# Mutating a nanobody against a bacterial HIT domain-containing protein

Target, a bacterial HIT domain-containing protein: MSSADCLFCKFVSRDIEPDVVGETEHSLAFRDINAQAPTHVLVVPKRHVANAGELAEASAEELQDVVLLARSVAGGEGLAGDYRLVFNTGAGAGQSVFHAHLHLLGGRSMQWPPG

Starting nanobody, with each chain numbered sequentially: EVQLVESGGGLVQAGGSLRLSCAASGFTVSDNEMDWYRQAPGKQRVVVASIAKEDVAYYSNSVKGRFTISRDNAKNTVYLQMNSLKPEDTAVYYCAALVPDARRNTSESYWGQGTQVTVSS

Here is the predicted structure of the unmutated complex.
Amino acid sequence: MSSADCLFCKFVSRDIEPDVVGETEHSLAFRDINAQAPTHVLVVPKRHVANAGELAEASAEELQDVVLLARSVAGGEGLAGDYRLVFNTGAGAGQSVFHAHLHLLGGRSMQWPPG
Amino acid sequence: EVQLVESGGGLVQAGGSLRLSCAASGFTVSDNEMDWYRQAPGKQRVVVASIAKEDVAYYSNSVKGRFTISRDNAKNTVYLQMNSLKPEDTAVYYCAALVPDARRNTSESYWGQGTQVTVSS
């Protein structure tokens, strides 16, 4: 019995079509359906790894690509240099899908504290 | 132990409706991604609907607008309401769960036994 794909693997395969806003060879960017800011985009590696640390261990290039795609999307969203990038690691930090994903948040003043 | 038990399948005429149920035990459905998959004769198993945190639902293009995934947290049960059924919806329908394994930073997948849905023309 093959395992069920996680939600973001379903997006990468397009078995379920998300609202895609960017894509590279290694990464996919799509809008979060429950936006927490005027711009709330998720950027994911196409590789299934549980979190950012595991992505970094698997491939420096793929981690770099996630961050650079986020920057490119921020540019296209008109955020200039004002945005927040967040990786949540573990359920205690609010991670609910165990496929590494970077939150790009912007379009409003980002408040202190960061968490 | 984690268990998923589907029910509600059957024979229905095209244009009709069915509601599938998936009773879960061993974990809380509200905290986890829950999926419905289907497997038509001779085909690979494919996802048709997913429900994630805060009841955010996603659908494959083949069922969007006709099927609705939902859950009843008090009953620890996931539903698939299937409307406007077509002969091509004929398949075994499986409930699936992705349940976190905190010790390994992974999710484990669990499957029910499946329930047959047959849509006659």

All structures, and all gains or losses in binding, were computed rather than measured.

## S to N at position 109

The binder's S109, in CDR3, lay against target S3 and A4 and hydrogen-bonded to the A4 backbone. Introduced into the starting design, asparagine produced a predicted loss in binding. N109 kept those contacts, and binder K53 even gained one with target S96, so the contacts did not explain the loss.

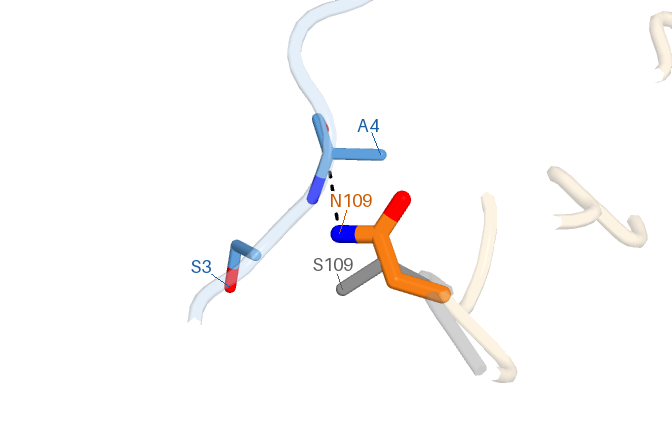
S to N at position 109, with the old side chain gray, the new one orange, and target S3 and A4 blue. These views use one predicted model apiece and draw its polar contacts as dashes; only those that persist from model to model count as bonds in the text.

## E to M at position 33

In CDR1, E33 formed a salt bridge with target K10, touched target L7 and hydrogen-bonded to its backbone. With methionine there, predicted affinity worsened sharply. No reliable binding pose emerged, plausibly because methionine could not replace the carboxylate's polar interactions.

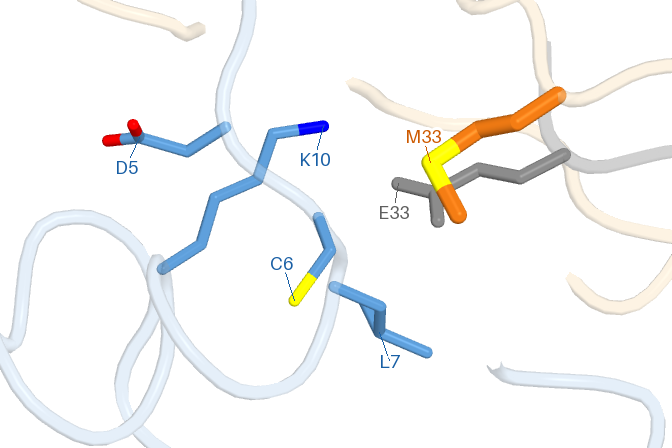
E to M at position 33, with target C6, L7 and K10.

## E to F at positions 33 and 54, L to E at position 98

Binder E33 paired with target K10, binder E54 grazed target N34, and binder L98 rested on target A4 and C6. If the binder took on these mutations, its engagement was expected to be severely impaired. Its placement became uncertain. Losing a salt bridge and putting charge on a nonpolar contact were both possible causes.

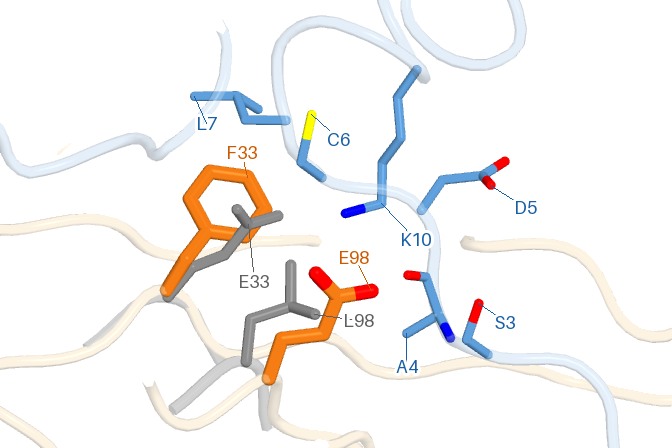
E to F at position 33 and L to E at position 98, overlaid on the earlier pose with target A4, C6, L7 and K10.

## S to F at position 50, V to W at position 56, P to W at position 100

The binder's S50 hydrogen-bonded to target K10, while V56 touched target I33 and P100 touched target F98. For this variant, computed affinity declined steeply, and no dependable complex was found. The large aromatics may have crowded the interface, though none was tested alone.

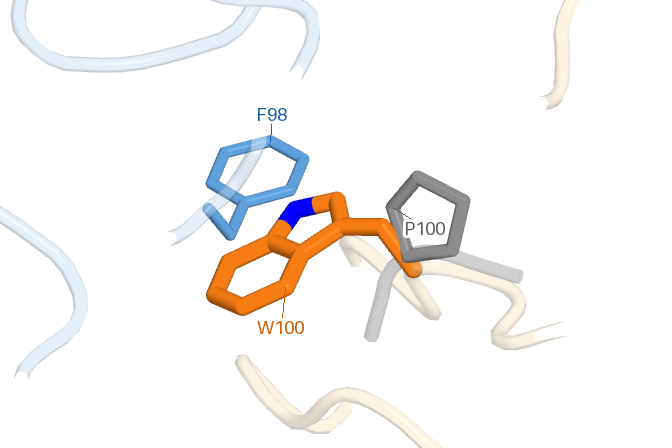
P to W at position 100, overlaid on the earlier pose with target F98.

## Y to K at position 59, A to Y at position 96, N to D at position 105

These binder residues only brushed target I16, A4 and A50, respectively. Carrying the mutations, the binder was predicted to attach far less firmly, with no clear pose. Such light contacts did not account for so large a loss, and the starting design remained the current lead.

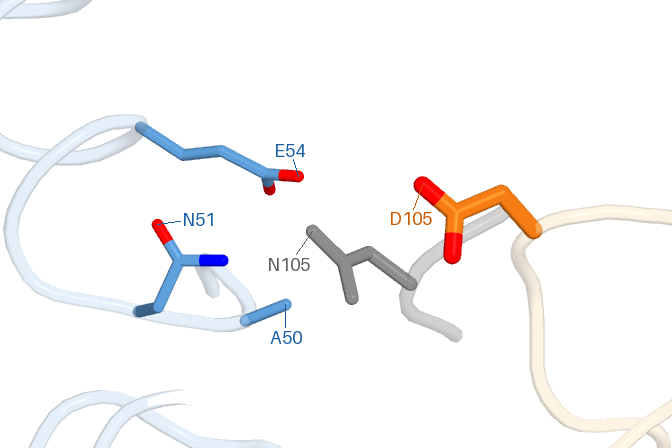
N to D at position 105, overlaid on the earlier pose with target A50, N51 and E54.

## P to R at position 100

P100, in CDR3, sat against target F98. Introduced into the current lead, arginine produced a predicted gain in binding and was carried forward.

R100 still touched F98. Binder N105 gained a hydrogen bond to the target's E54, while binder L98 lost contact with target A4. Arginine can lie along an aromatic ring, and removing proline frees the backbone, so either effect may have helped the loop settle.

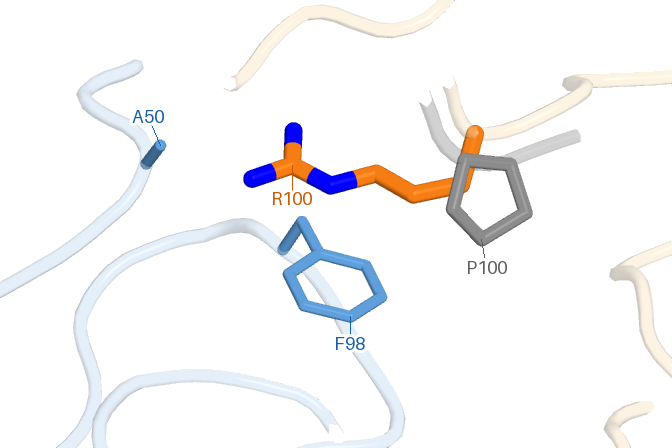
P to R at position 100, with target A50 and F98.

## E to F at position 33, V to I at position 56, L to E at position 98

In the current lead, E33 contacted target C6, L7 and K10, V56 met target I33, and L98 met target C6. With these replacements, modelled affinity worsened greatly and the binder could not be placed reliably. The charge changes at 33 and 98 seemed likelier causes than one added carbon at 56.

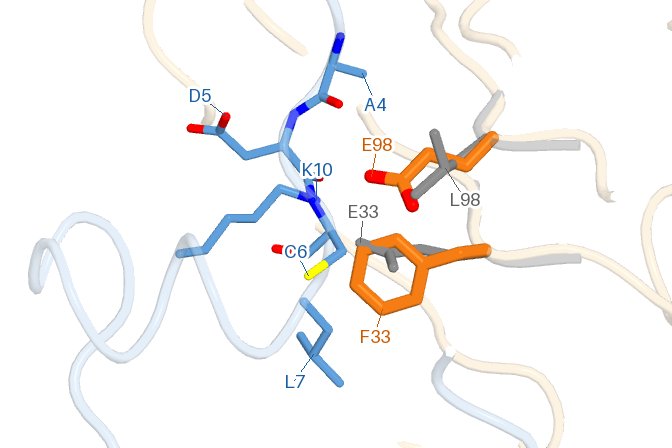
E to F at position 33 and L to E at position 98, overlaid on the earlier pose with target C6, L7 and K10.

## E to M at position 33, V to L at position 56, Y to W at position 58

Binder E33 held target K10, and in CDR2, V56 touched target I33 while Y58 covered target L7, F11 and I16. With all three swapped, engagement was expected to be badly impaired. The pose was unresolved. Methionine at 33 had already caused a large predicted loss alone, so this said little about the CDR2 mutations.

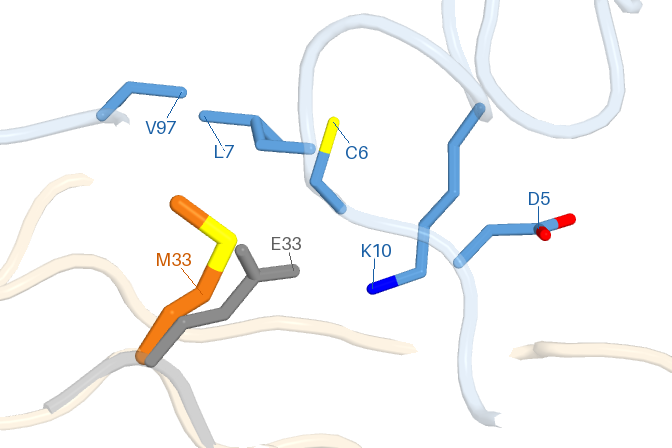
E to M at position 33, overlaid on the earlier pose with target L7, K10 and V97.

## E to F at position 33, A to D at position 52, V to I at position 56

Binder E33 bridged to target K10, A52 skimmed target L7, and V56 leaned on target I33. For this variant, predicted affinity fell steeply, leaving no trustworthy pose. Removing the carboxylate at 33 was again a likely contributor.

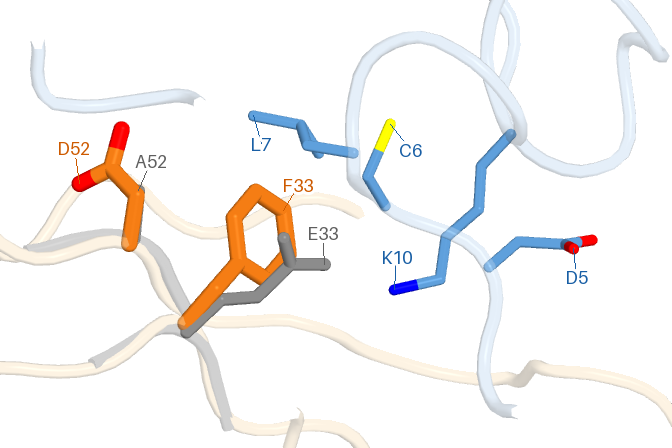
E to F at position 33 and A to D at position 52, overlaid on the earlier pose with target L7 and K10.

## D to G at position 55, A to L at position 102, N to Q at position 105

Binder D55 and A102 had no steady target contact, and N105 hydrogen-bonded to the target's E54. Carrying these mutations, the binder was predicted to attach more firmly, and all three joined R100 in the current lead.

L102 now packed against target A91 and F98, and Q105 traded the hydrogen bond for contact with F98. G55 made no steady contact. The binder's own E54 gained a hydrogen bond to target S96, and binder L98 regained target A4. Fuller burial of the F98 ring was a plausible reason, although no mutation was isolated.

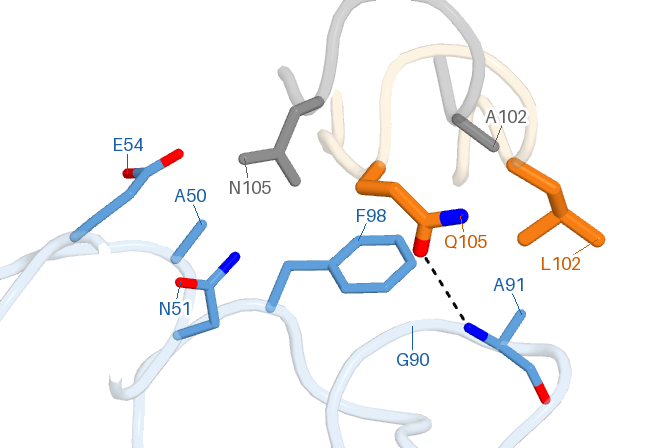
A to L at position 102 and N to Q at position 105, with target E54, A91 and F98.

## A to D at position 52, V to I at position 56, Q to N at position 105

Binder A52 lay at the edge of target L7, V56 touched target I33, and Q105 touched target F98. Introduced into the current lead, the set produced a loss in computed binding.

I56 kept its contact, but D52 and N105 had no steady partner. Binder K53 replaced binder E54 at target S96, while L98 lost target A4 and L102 lost target A91. Thinner packing around F98 may have contributed, as may the new charge near L7.

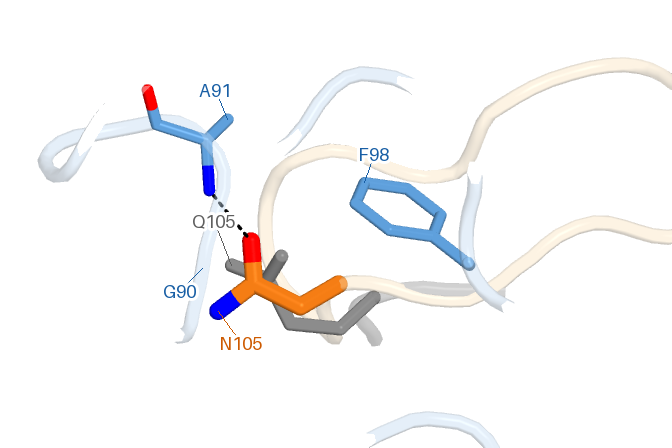
Q to N at position 105, with target G90, A91 and F98.

## L to E at position 98

L98, in CDR3, rested on target A4 and C6. With glutamate as the only mutation, predicted affinity worsened drastically, and no convincing pose remained. This small nonpolar patch probably could not repay the cost of stripping water from a carboxylate.

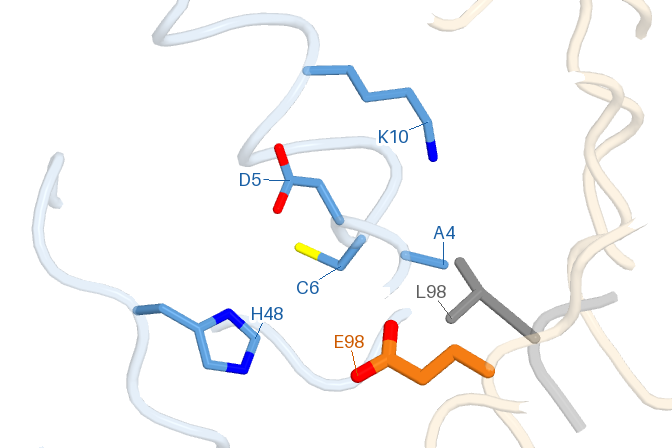
L to E at position 98, with target A4, D5 and C6.

## E to S at position 33, Y to V at position 58, D to K at position 101

Binder E33 engaged target L7 and K10, Y58 spanned target L7, F11, I16 and I33, and D101 grazed target F98. If the binder took on this set, its engagement was expected to suffer heavily. No pose was dependable. The shorter side chains at 33 and 58 likely gave up both charge pairing and hydrophobic cover.

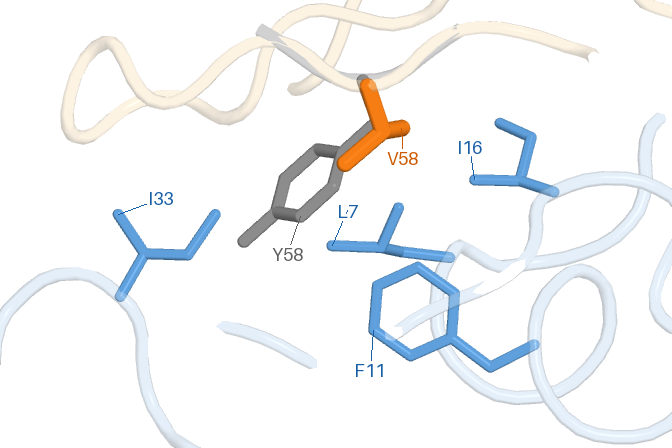
Y to V at position 58, overlaid on the earlier pose with target L7, F11, I16 and I33.

## S to M at position 109

Binder S109 nestled against target S3 and A4, hydrogen-bonding to S3 and the A4 backbone. For the methionine variant, modelled affinity declined sharply and the pose became uncertain. Together with the asparagine result, this suggested a site suited to a small side chain.

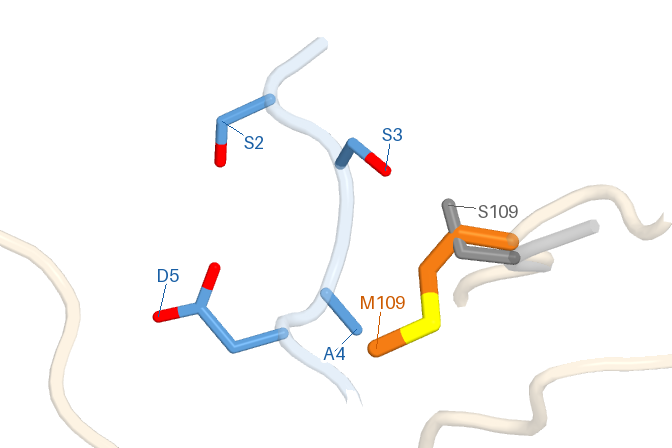
S to M at position 109, overlaid on the earlier pose with target S3 and A4.

## Y to E at position 58, Q to R at position 105, T to E at position 106

Binder Y58 covered target L7, F11, I16 and I33, while binder Q105 and, marginally, T106 touched target F98. Carrying these charged replacements, the binder was predicted to attach much less firmly, with no settled placement. A carboxylate facing the hydrophobic patch was a likely cause, though not separated from the others.

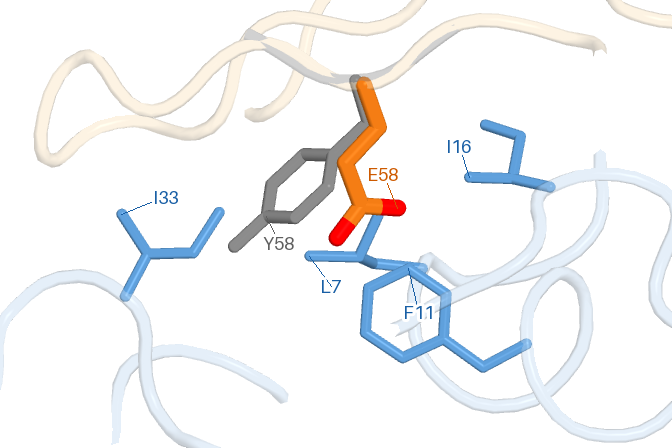
Y to E at position 58, overlaid on the earlier pose with target L7, F11, I16 and I33.

## E to Y at position 33

Binder E33 still bonded to target K10 and the L7 backbone. Introduced into the current lead, tyrosine produced a large predicted loss in binding and no credible pose. A hydroxyl on a bulky, neutral ring apparently could not stand in for the carboxylate.

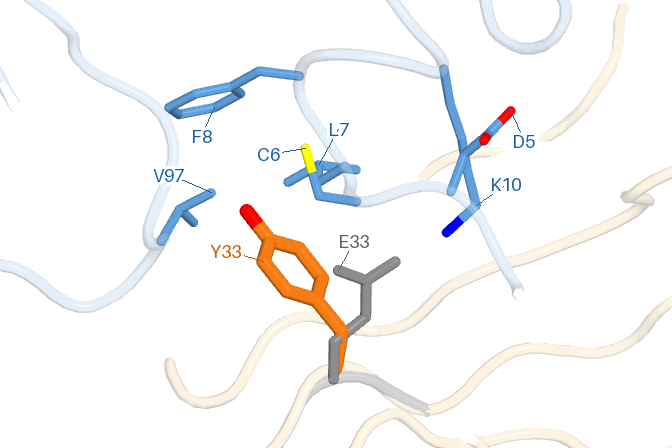
E to Y at position 33, overlaid on the earlier pose with target L7, F8 and K10.

## D to E at position 31, K to I at position 53, V to I at position 56

Binder D31 had no steady partner, K53 only brushed target S96, and V56 touched target I33. With these mutations, predicted affinity improved, and all were kept.

I53 packed against S96, I56 stayed on I33, and E31 made no lasting contact. Closer CDR2 packing may have helped, but I56 had also appeared in losing variants, and the gain could be credited only to the set.

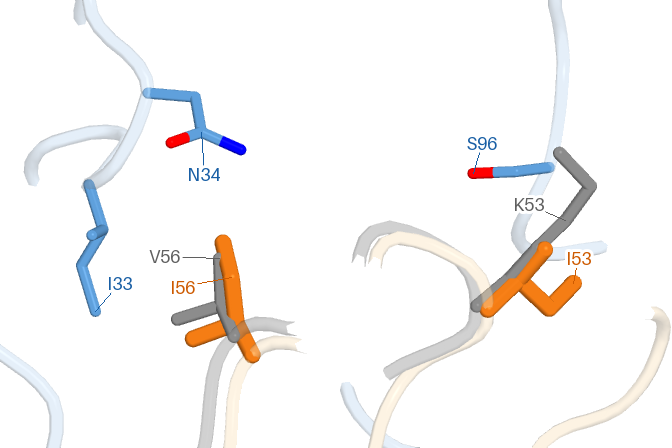
K to I at position 53 and V to I at position 56, with target I33, N34 and S96.

## What this target wants from a binder

The best design overall, predicted to bind far better than the start: EVQLVESGGGLVQAGGSLRLSCAASGFTVSENEMDWYRQAPGKQRVVVASIAIEGIAYYSNSVKGRFTISRDNAKNTVYLQMNSLKPEDTAVYYCAALVRDLRRQTSESYWGQGTQVTVSS

It carried E31, I53, G55, I56, R100, L102 and Q105, and its interface was modelled with confidence.

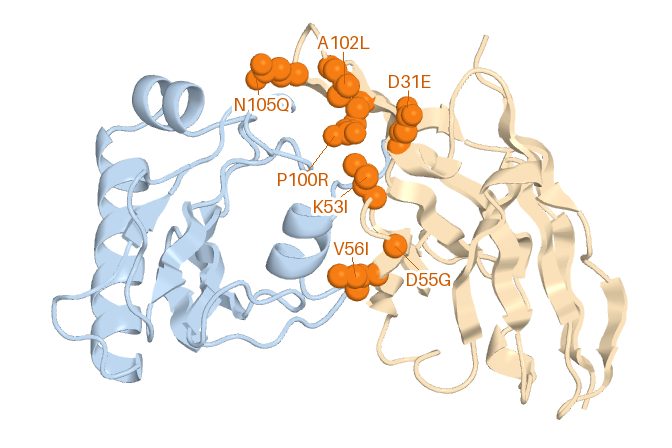
The final complex, with the target pale blue, the binder pale orange and the mutated side chains as orange spheres.

The predictions favored keeping the original core. Binder E33 and D35 supplied acidic partners for target K10, aromatic Y58 covered target L7, F11, I16 and I33, nonpolar L98 met target A4 and C6, and small S109 fitted beside target S3 and A4. Framework Y37, V47 and W111 also made contacts but, like D35, were never varied.

Predicted gains came around that core, with long side chains at binder 100, 102 and 105 against target F98, and isoleucines at 53 and 56 against target S96 and I33. Only R100 was shown to help alone. The predictions argued against neutral replacements at 33, an acid at 98 and extra bulk at 109, and, less directly, against losing the ring at 58.